Minibinder design against type III pantothenate kinase

The target is the type III pantothenate kinase of Azobacteroides pseudotrichonymphae genomovar. CFP2.

Target sequence: MYIVIDQGNTILKIGLFEGKAVIKTFQTKEVKQEWFYSILKTYQPQAGILCSTREVSESLLSLLRESLSYFYEFKNNLPLPLSIDYQTPRTLGTDRLAAAVGAWYQKLNNNLLIIDIGTAITIDFVNRKGIYKGGNISLGPAMRLNALHYFTNSLPLISENGNIPIRGYDTETAIRSGVMEGIVHELGSYIEEYEKKENALTFLTGGNTIYFEKRLKGTLFVDKHLVLKGLNEILIYQKKFFKSK

Starting binder sequence: RRRRRFIIVLEFSSGRKIFYYDDDDDFEFDAKDARLIAADYDDDDDDVVAVYFVDDDGTVRFRRRR

A model of the two together, with the target as the first chain:
């Protein structure tokens, strides 16, 4: 049994894997040592991997290193099952790579577009030869809503939740629909171009994808555990190299 | 005992498909969920015409046409 950990900006997610199968998932907004320790004690994973968008507490790292016979803090410094064609690989987000690996193992030998609708939106491409070719970073829905409020004198902070008409009929719906439909048009254009030019399969992941799943017109592979699955595949791949030595 | 893992497939009148990977351990599924999922994805110019469930080995477990 393996434990995989995705520490995002807002939510930490845990996946427990037996081989390639997801057995259990957990998430929390606030990491408490007792909560984490209880999971490790209950499931007794033998190995683990962690990726993080922010600094990881030393107490958590110590707990993981003490509890696991093998632990990898994913920093893109060991072999990966994908080749990377990116000019700044050291600053490439490890969550983006994990999602790319997850998509690769779901649909081997395909051109892949990977869209993660999180705090930021990421749009990444892997070609059918298993080469990560780079991608784009854009503002997520909440970030766009916050920016409209923060950088103007009079626009209110609007929740993502509520009516999203095709054309706004008051200030609130003008903001919400402008943000949400703007993202639909942006992502729809990426999907259409990559399908047309690359015959790419599109993976969609992130914390709040249901609106976009309904609005986007292409064929979609929707997997909310794509990052966790990618981390598990990276851990399997790394353990193969460690074991062979 | 391992939980069942499956893919929910929405097939649309245009021929496009959405493959929804649902392997969450708290997921409870029944036939009314399939109808509710399909209704959520209908729009003016592209309706869901079938919903079916596929095991991780590719076996179709359930299919409902509309």

All structures and outcomes here come from a predictive model, and real binding may differ.

The first candidate makes the binder mutations R5S, Y21P and Y41F. Arg5 grazes target Val22, Tyr21 lies against target Phe221, Val222 and Asp223, and Tyr41 rests on target Glu213 and Lys214, hydrogen bonding to the glutamate. The set is predicted to be neutral, so the starting design remains the incumbent. Pro21, lacking an amide hydrogen, loses a backbone bond to target Val222. A new salt bridge from binder Arg3 to target Glu18 may compensate.

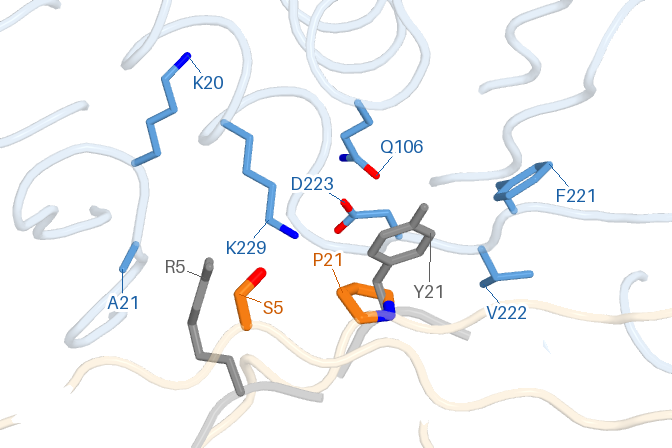
Y21P and R5S near target Phe221, Val222 and Asp223, with old side chains gray, new ones orange and target residues blue. The close-ups each come from a single predicted structure, whose polar contacts are dashed; the text goes by what most predictions agree on, which may be fewer bonds.

D22G and V49T alter a loop residue and a strand residue, neither in steady contact with the target. No real change is predicted. The replacements also stay off the interface, while elsewhere binder Arg4 gains contact with target Val22 and Ile23, and binder Asp24 loses its salt bridge to target Lys224.

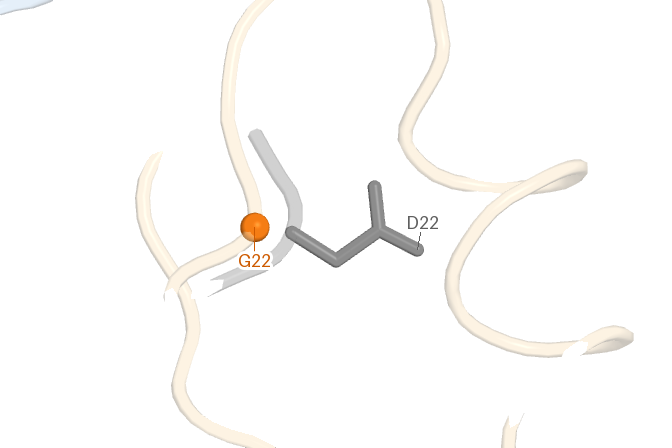
D22G, with no target residue near enough to draw.

The next candidate pairs K17Q with D23M. Lys17 bonds through its backbone to target Thr219 and Leu220, while Asp23 touches target Val22 and pairs with target Lys229, close to the like charge of target Asp223. The predicted effect is neutral, although the pose shifts. Gln17 keeps the backbone bonds, which need no particular side chain. Met23 leaves the interface, perhaps shedding an attraction and a repulsion that roughly cancel.

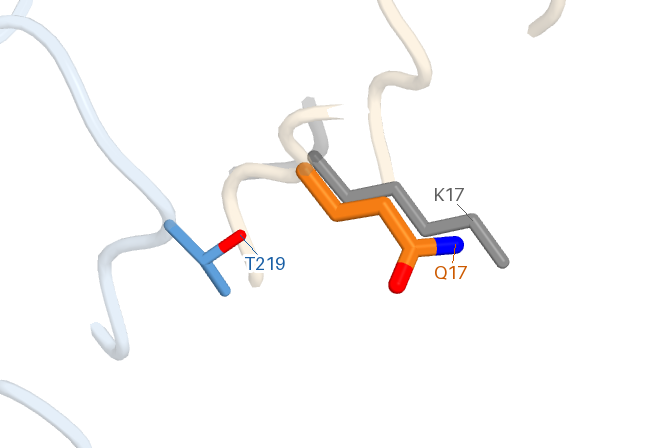
K17Q beside target Thr219.

R5M and F19M change the lightly engaged Arg5 and a residue of the binder's second strand, Phe19, which covers target Thr219 and Phe221. Together they are predicted to neither stabilize nor destabilize the complex. Met19 preserves that packing and the backbone bonds to target Leu220 and Val222, suggesting that a flexible hydrophobic side chain can stand in for the ring.

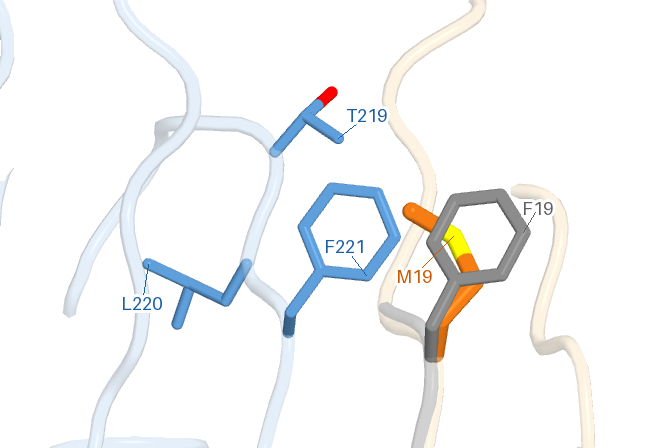
F19M with target Thr219, Leu220 and Phe221.

In D23E, D24Y and Y41N, the two aspartates start out paired with target Lys229 and Lys224 respectively, and Tyr41 with target Glu213 and Lys214. This candidate is also predicted to be neutral. Glu23 keeps its salt bridge, Tyr24 finds no steady partner, and Asn41 only brushes target Lys214. Binder Ile18 and Tyr20 now engage target Glu213, possibly covering for the lost tyrosine.

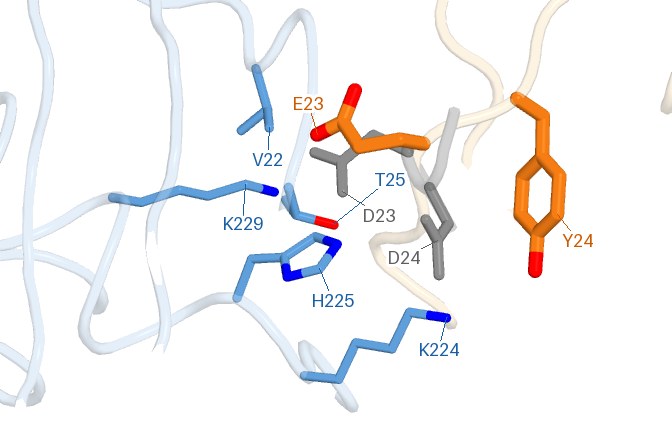
D23E and D24Y near target Val22, Lys224 and Lys229.

I18S comes with Y41W. Ile18, on the second strand, lightly touches target Glu213, Leu220 and Val222, and Tyr41 reaches the same glutamate from the binder's helix. The pair is predicted to be deleterious. The binder can no longer be placed reliably, so contacts cannot explain the result. Serine may remove hydrophobic support beside the paired strands, or tryptophan may be too bulky.

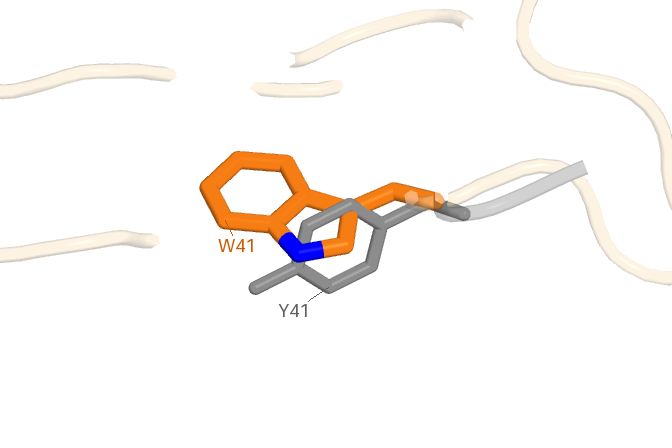
Y41W, with the old binder overlaid on the new pose and no target residue within drawing range.

Another candidate combines R16E, I18K, D24T and Y41H. Arg16 hydrogen bonds to the backbone of target Leu216 and lies along target Lys217 and Gly218. Ile18 and Tyr41 meet target Glu213, and Asp24 pairs with target Lys224. These mutations are predicted to destabilize the complex, and no dependable pose emerges. Glutamate cannot donate arginine's hydrogen bond, and Lys18 puts a charge near hydrophobic side chains, but any of the four could contribute.

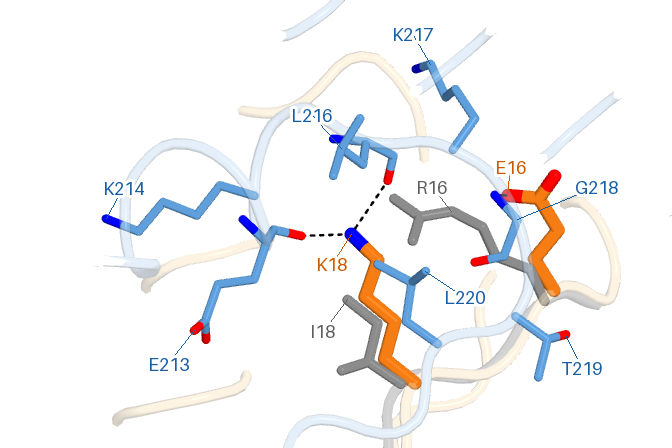
R16E and I18K with target Glu213, Leu216, Lys217 and Leu220.

Among R5S, E28D, A34G and D40F, only Arg5 and Asp40 start near the target, skimming its Val22 and Lys214 respectively. The prediction is essentially unchanged. Phe40 settles against target Ile210, Glu213 and Lys214, while binder Tyr41 loses its hold there. One aromatic ring seems to displace the other with no net gain.

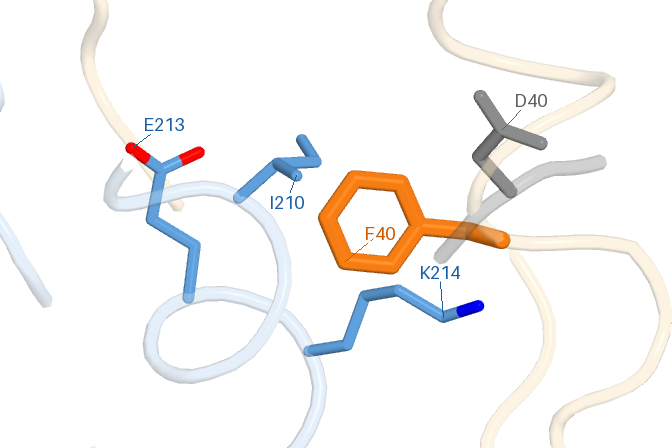
D40F against target Ile210, Glu213 and Lys214.

Y21S, Y41F and F53V follow. Tyr21 spans target Phe221 to Asp223, Tyr41 sits on target Glu213 and Lys214, and Phe53 has no lasting target contact. The combination is predicted to be slightly beneficial and becomes the incumbent. Unlike proline, Ser21 retains the backbone bond to target Val222. Phe41 keeps its packing, and binder Tyr20 takes over hydrogen bonding to target Glu213. That exchange may help, though the Tyr20 bond also appears in neutral candidates.

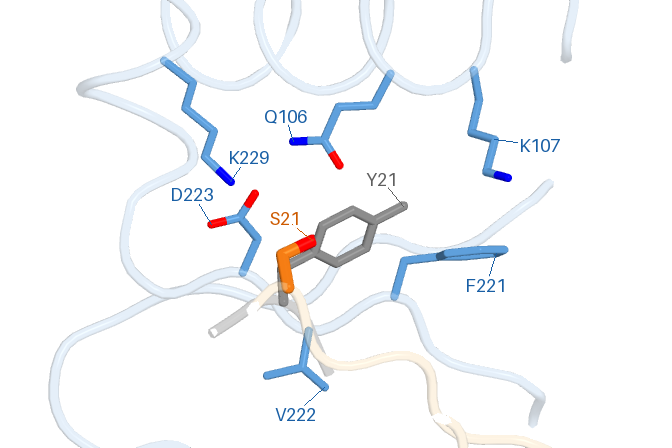
Y21S near target Phe221, Val222 and Asp223.

On this new background come R3Y, L36A and D40A. Arg3 leans on target Ile23, Leu36 is off the interface, and Asp40 touches target Lys214 and bonds to it through the backbone. The result is predicted to be neutral, and the mutations are dropped. Tyr3 spreads across target Glu18, Ala21 and Ile23, a gain perhaps offset as Ala40 nearly loses contact and binder Asp25 gives up its salt bridge to target Lys24.

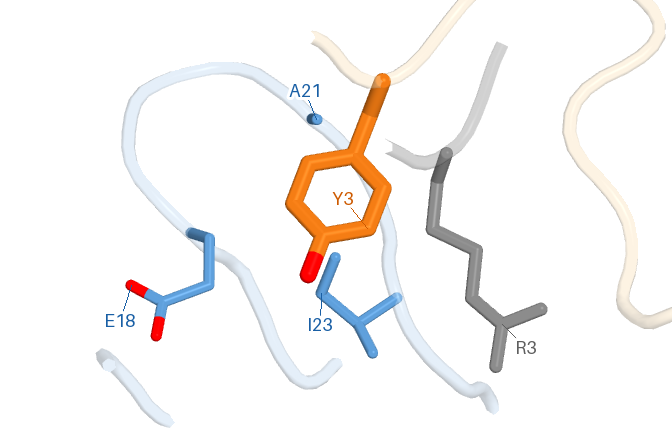
R3Y with target Glu18, Ala21 and Ile23.

R3Y appears again, now with F6Y, V9I and S13K. Of the old residues, only Arg3 steadily contacts the target, at its Ile23. This set is predicted to stabilize the complex, and all four mutations carry forward. Tyr3 rests on the same isoleucine and the others remain outside the interface, so contacts do not explain the gain. An effect on the binder's own fold is possible.

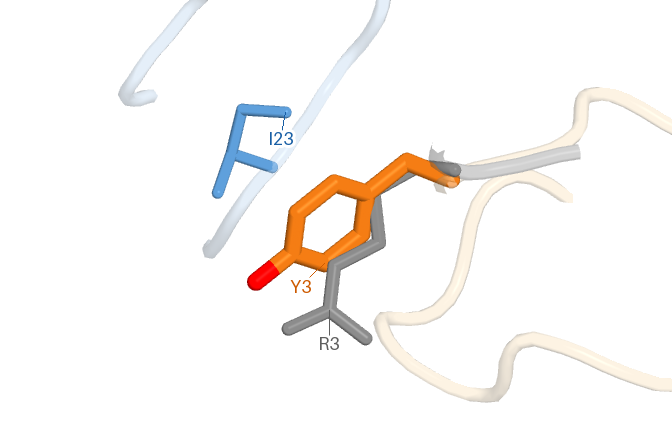
R3Y beside target Ile23.

The following candidate adds I7T to three reversions, Y6F, S21Y and F41Y. Tyr6 and Ile7 lack steady target partners, Ser21 meets target Val222 and Asp223, and Phe41 covers target Glu213 and Lys214. Predicted to be neutral, it leaves the incumbent in place. Tyr21 adds packing with target Gln106 and Phe221, and Tyr41 bonds to the backbone of target Glu213. Meanwhile binder Arg16 trades away much of its hydrogen bonding, which may cancel those additions.

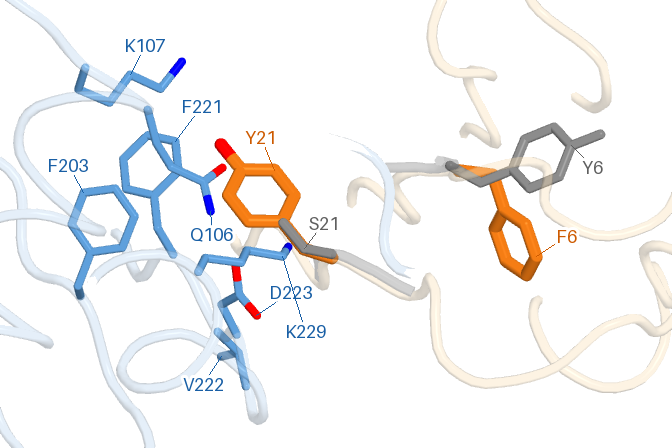
S21Y and Y6F near target Gln106, Phe221 and Asp223.

Y3R, I8L, E11L and D40F are tried together. Tyr3 touches target Ile23, Asp40 bonds through its backbone to target Lys214, and Ile8 and Glu11 lie off the interface in the first strand. The predicted effect is deleterious. Arg3 still reaches target Ile23, while Phe40 exchanges the backbone bond for contact with target Ile210. Losing that bond or disturbing the first strand might matter, but the contacts point to no clear cause.

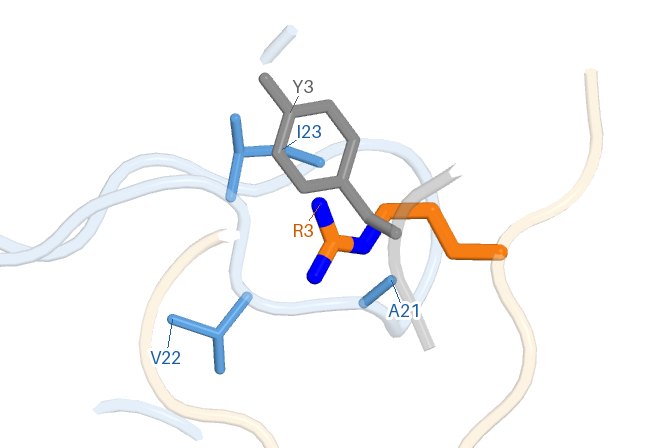
Y3R with target Ala21, Val22 and Ile23.

Next are R16N, D23W and F41H. In the incumbent, Arg16 hydrogen bonds to the backbone of target Glu213, Leu216 and Gly218, Asp23 pairs with target Lys229, and Phe41 lies on target Glu213 and Lys214. The candidate is predicted to destabilize the complex severely, leaving no trustworthy pose. Since smaller or uncharged residues were tolerated earlier at binder positions 41 and 23 respectively, suspicion falls on Asn16, probably too short to replace arginine. Tryptophan and histidine may share the blame.

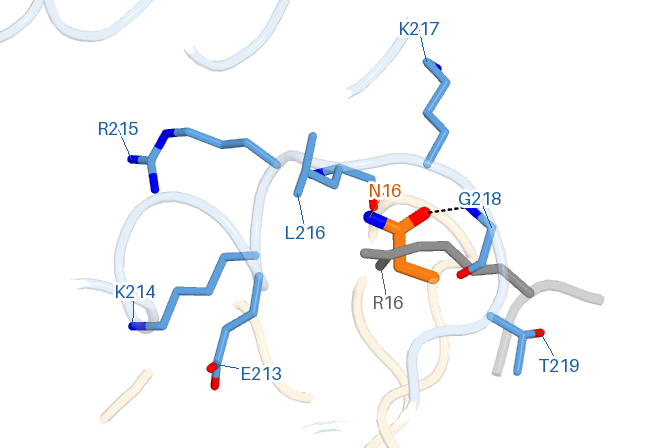
R16N beside the target stretch from Glu213 to Thr219.

Y3L and R16E replace the tyrosine on target Ile23 and that same backbone-binding arginine. They are predicted to be strongly deleterious, again without a reliable placement. Leucine could plausibly pack against isoleucine, making Glu16 the likelier cause. Backbone carbonyls exposed at the end of a helix suit a positive hydrogen bond donor and tend to repel a carboxylate.

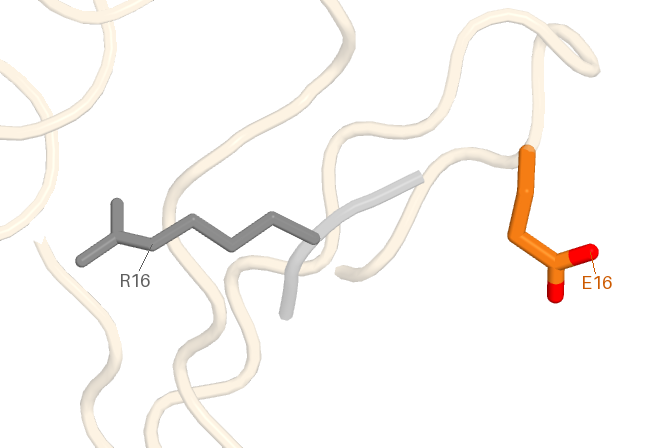
R16E, with the old binder superimposed on the new pose and no target residue close enough to show.

I7T and D44T change a first-strand residue and a loop residue beyond the binder's helix, neither steadily touching the target. The pair is predicted to be strongly beneficial and is adopted. Thr44 now packs against target Lys214, binder Asp43 forms a salt bridge with that lysine, and binder Asp26 forms one with target Lys24. Removing a charge from an acidic loop may let it settle against the target. Thr7 makes no steady contact and appeared earlier in a neutral set, which points toward D44T without isolating it.

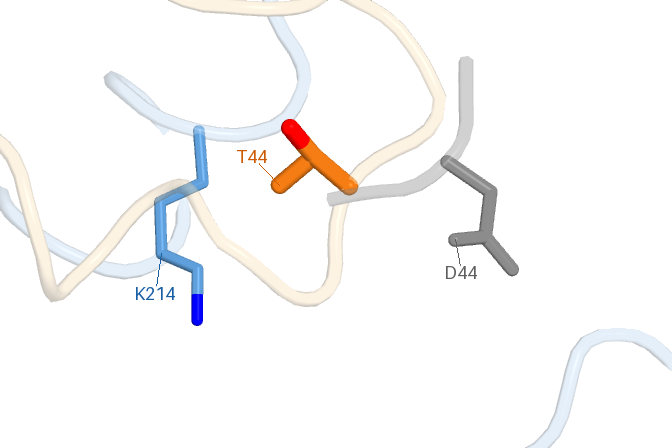
D44T near target Lys214, with the old binder overlaid on the new pose.

This candidate is the best overall, carrying R3Y, F6Y, I7T, V9I, S13K, Y21S, Y41F, D44T and F53V. It is predicted to form a far more favorable complex than the starting design, though confidence in its interface is only moderate.

Final binder sequence: RRYRRYTIILEFKSGRKIFYSDDDDDFEFDAKDARLIAADFDDTDDDVVAVYVVDDDGTVRFRRRR

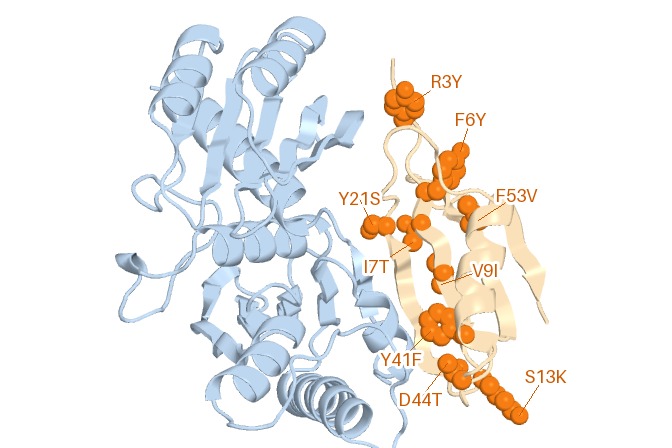
The whole final complex, with the target pale blue, the binder pale orange and side chains that differ from the start as orange spheres.

The predictions favor a binder whose second strand pairs with target Leu220 and Val222 through the backbone of binder positions 17, 19 and 21. Side chains there have some freedom: lysine or glutamine at 17, phenylalanine or methionine at 19, and serine or tyrosine at 21. Binder Arg16 appears the most important to keep, gripping the target backbone from Glu213 to Gly218. Every candidate replacing it fares worse, although each carries other mutations too.

Around that strand, the favored arrangement puts binder Tyr20 on target Glu213, binder Phe41 across target Glu213 and Lys214, and binder Tyr3 on target Ile23. Acidic residues at binder positions 26 and 43 meet target Lys24 and Lys214, with a small uncharged threonine at binder position 44. Extra aromatic bulk at binder position 40 brings no predicted gain in the combinations tried. Glutamate or asparagine at 16 is best avoided, as, more tentatively, are serine or lysine at 18, tryptophan at 23, and histidine or tryptophan at 41.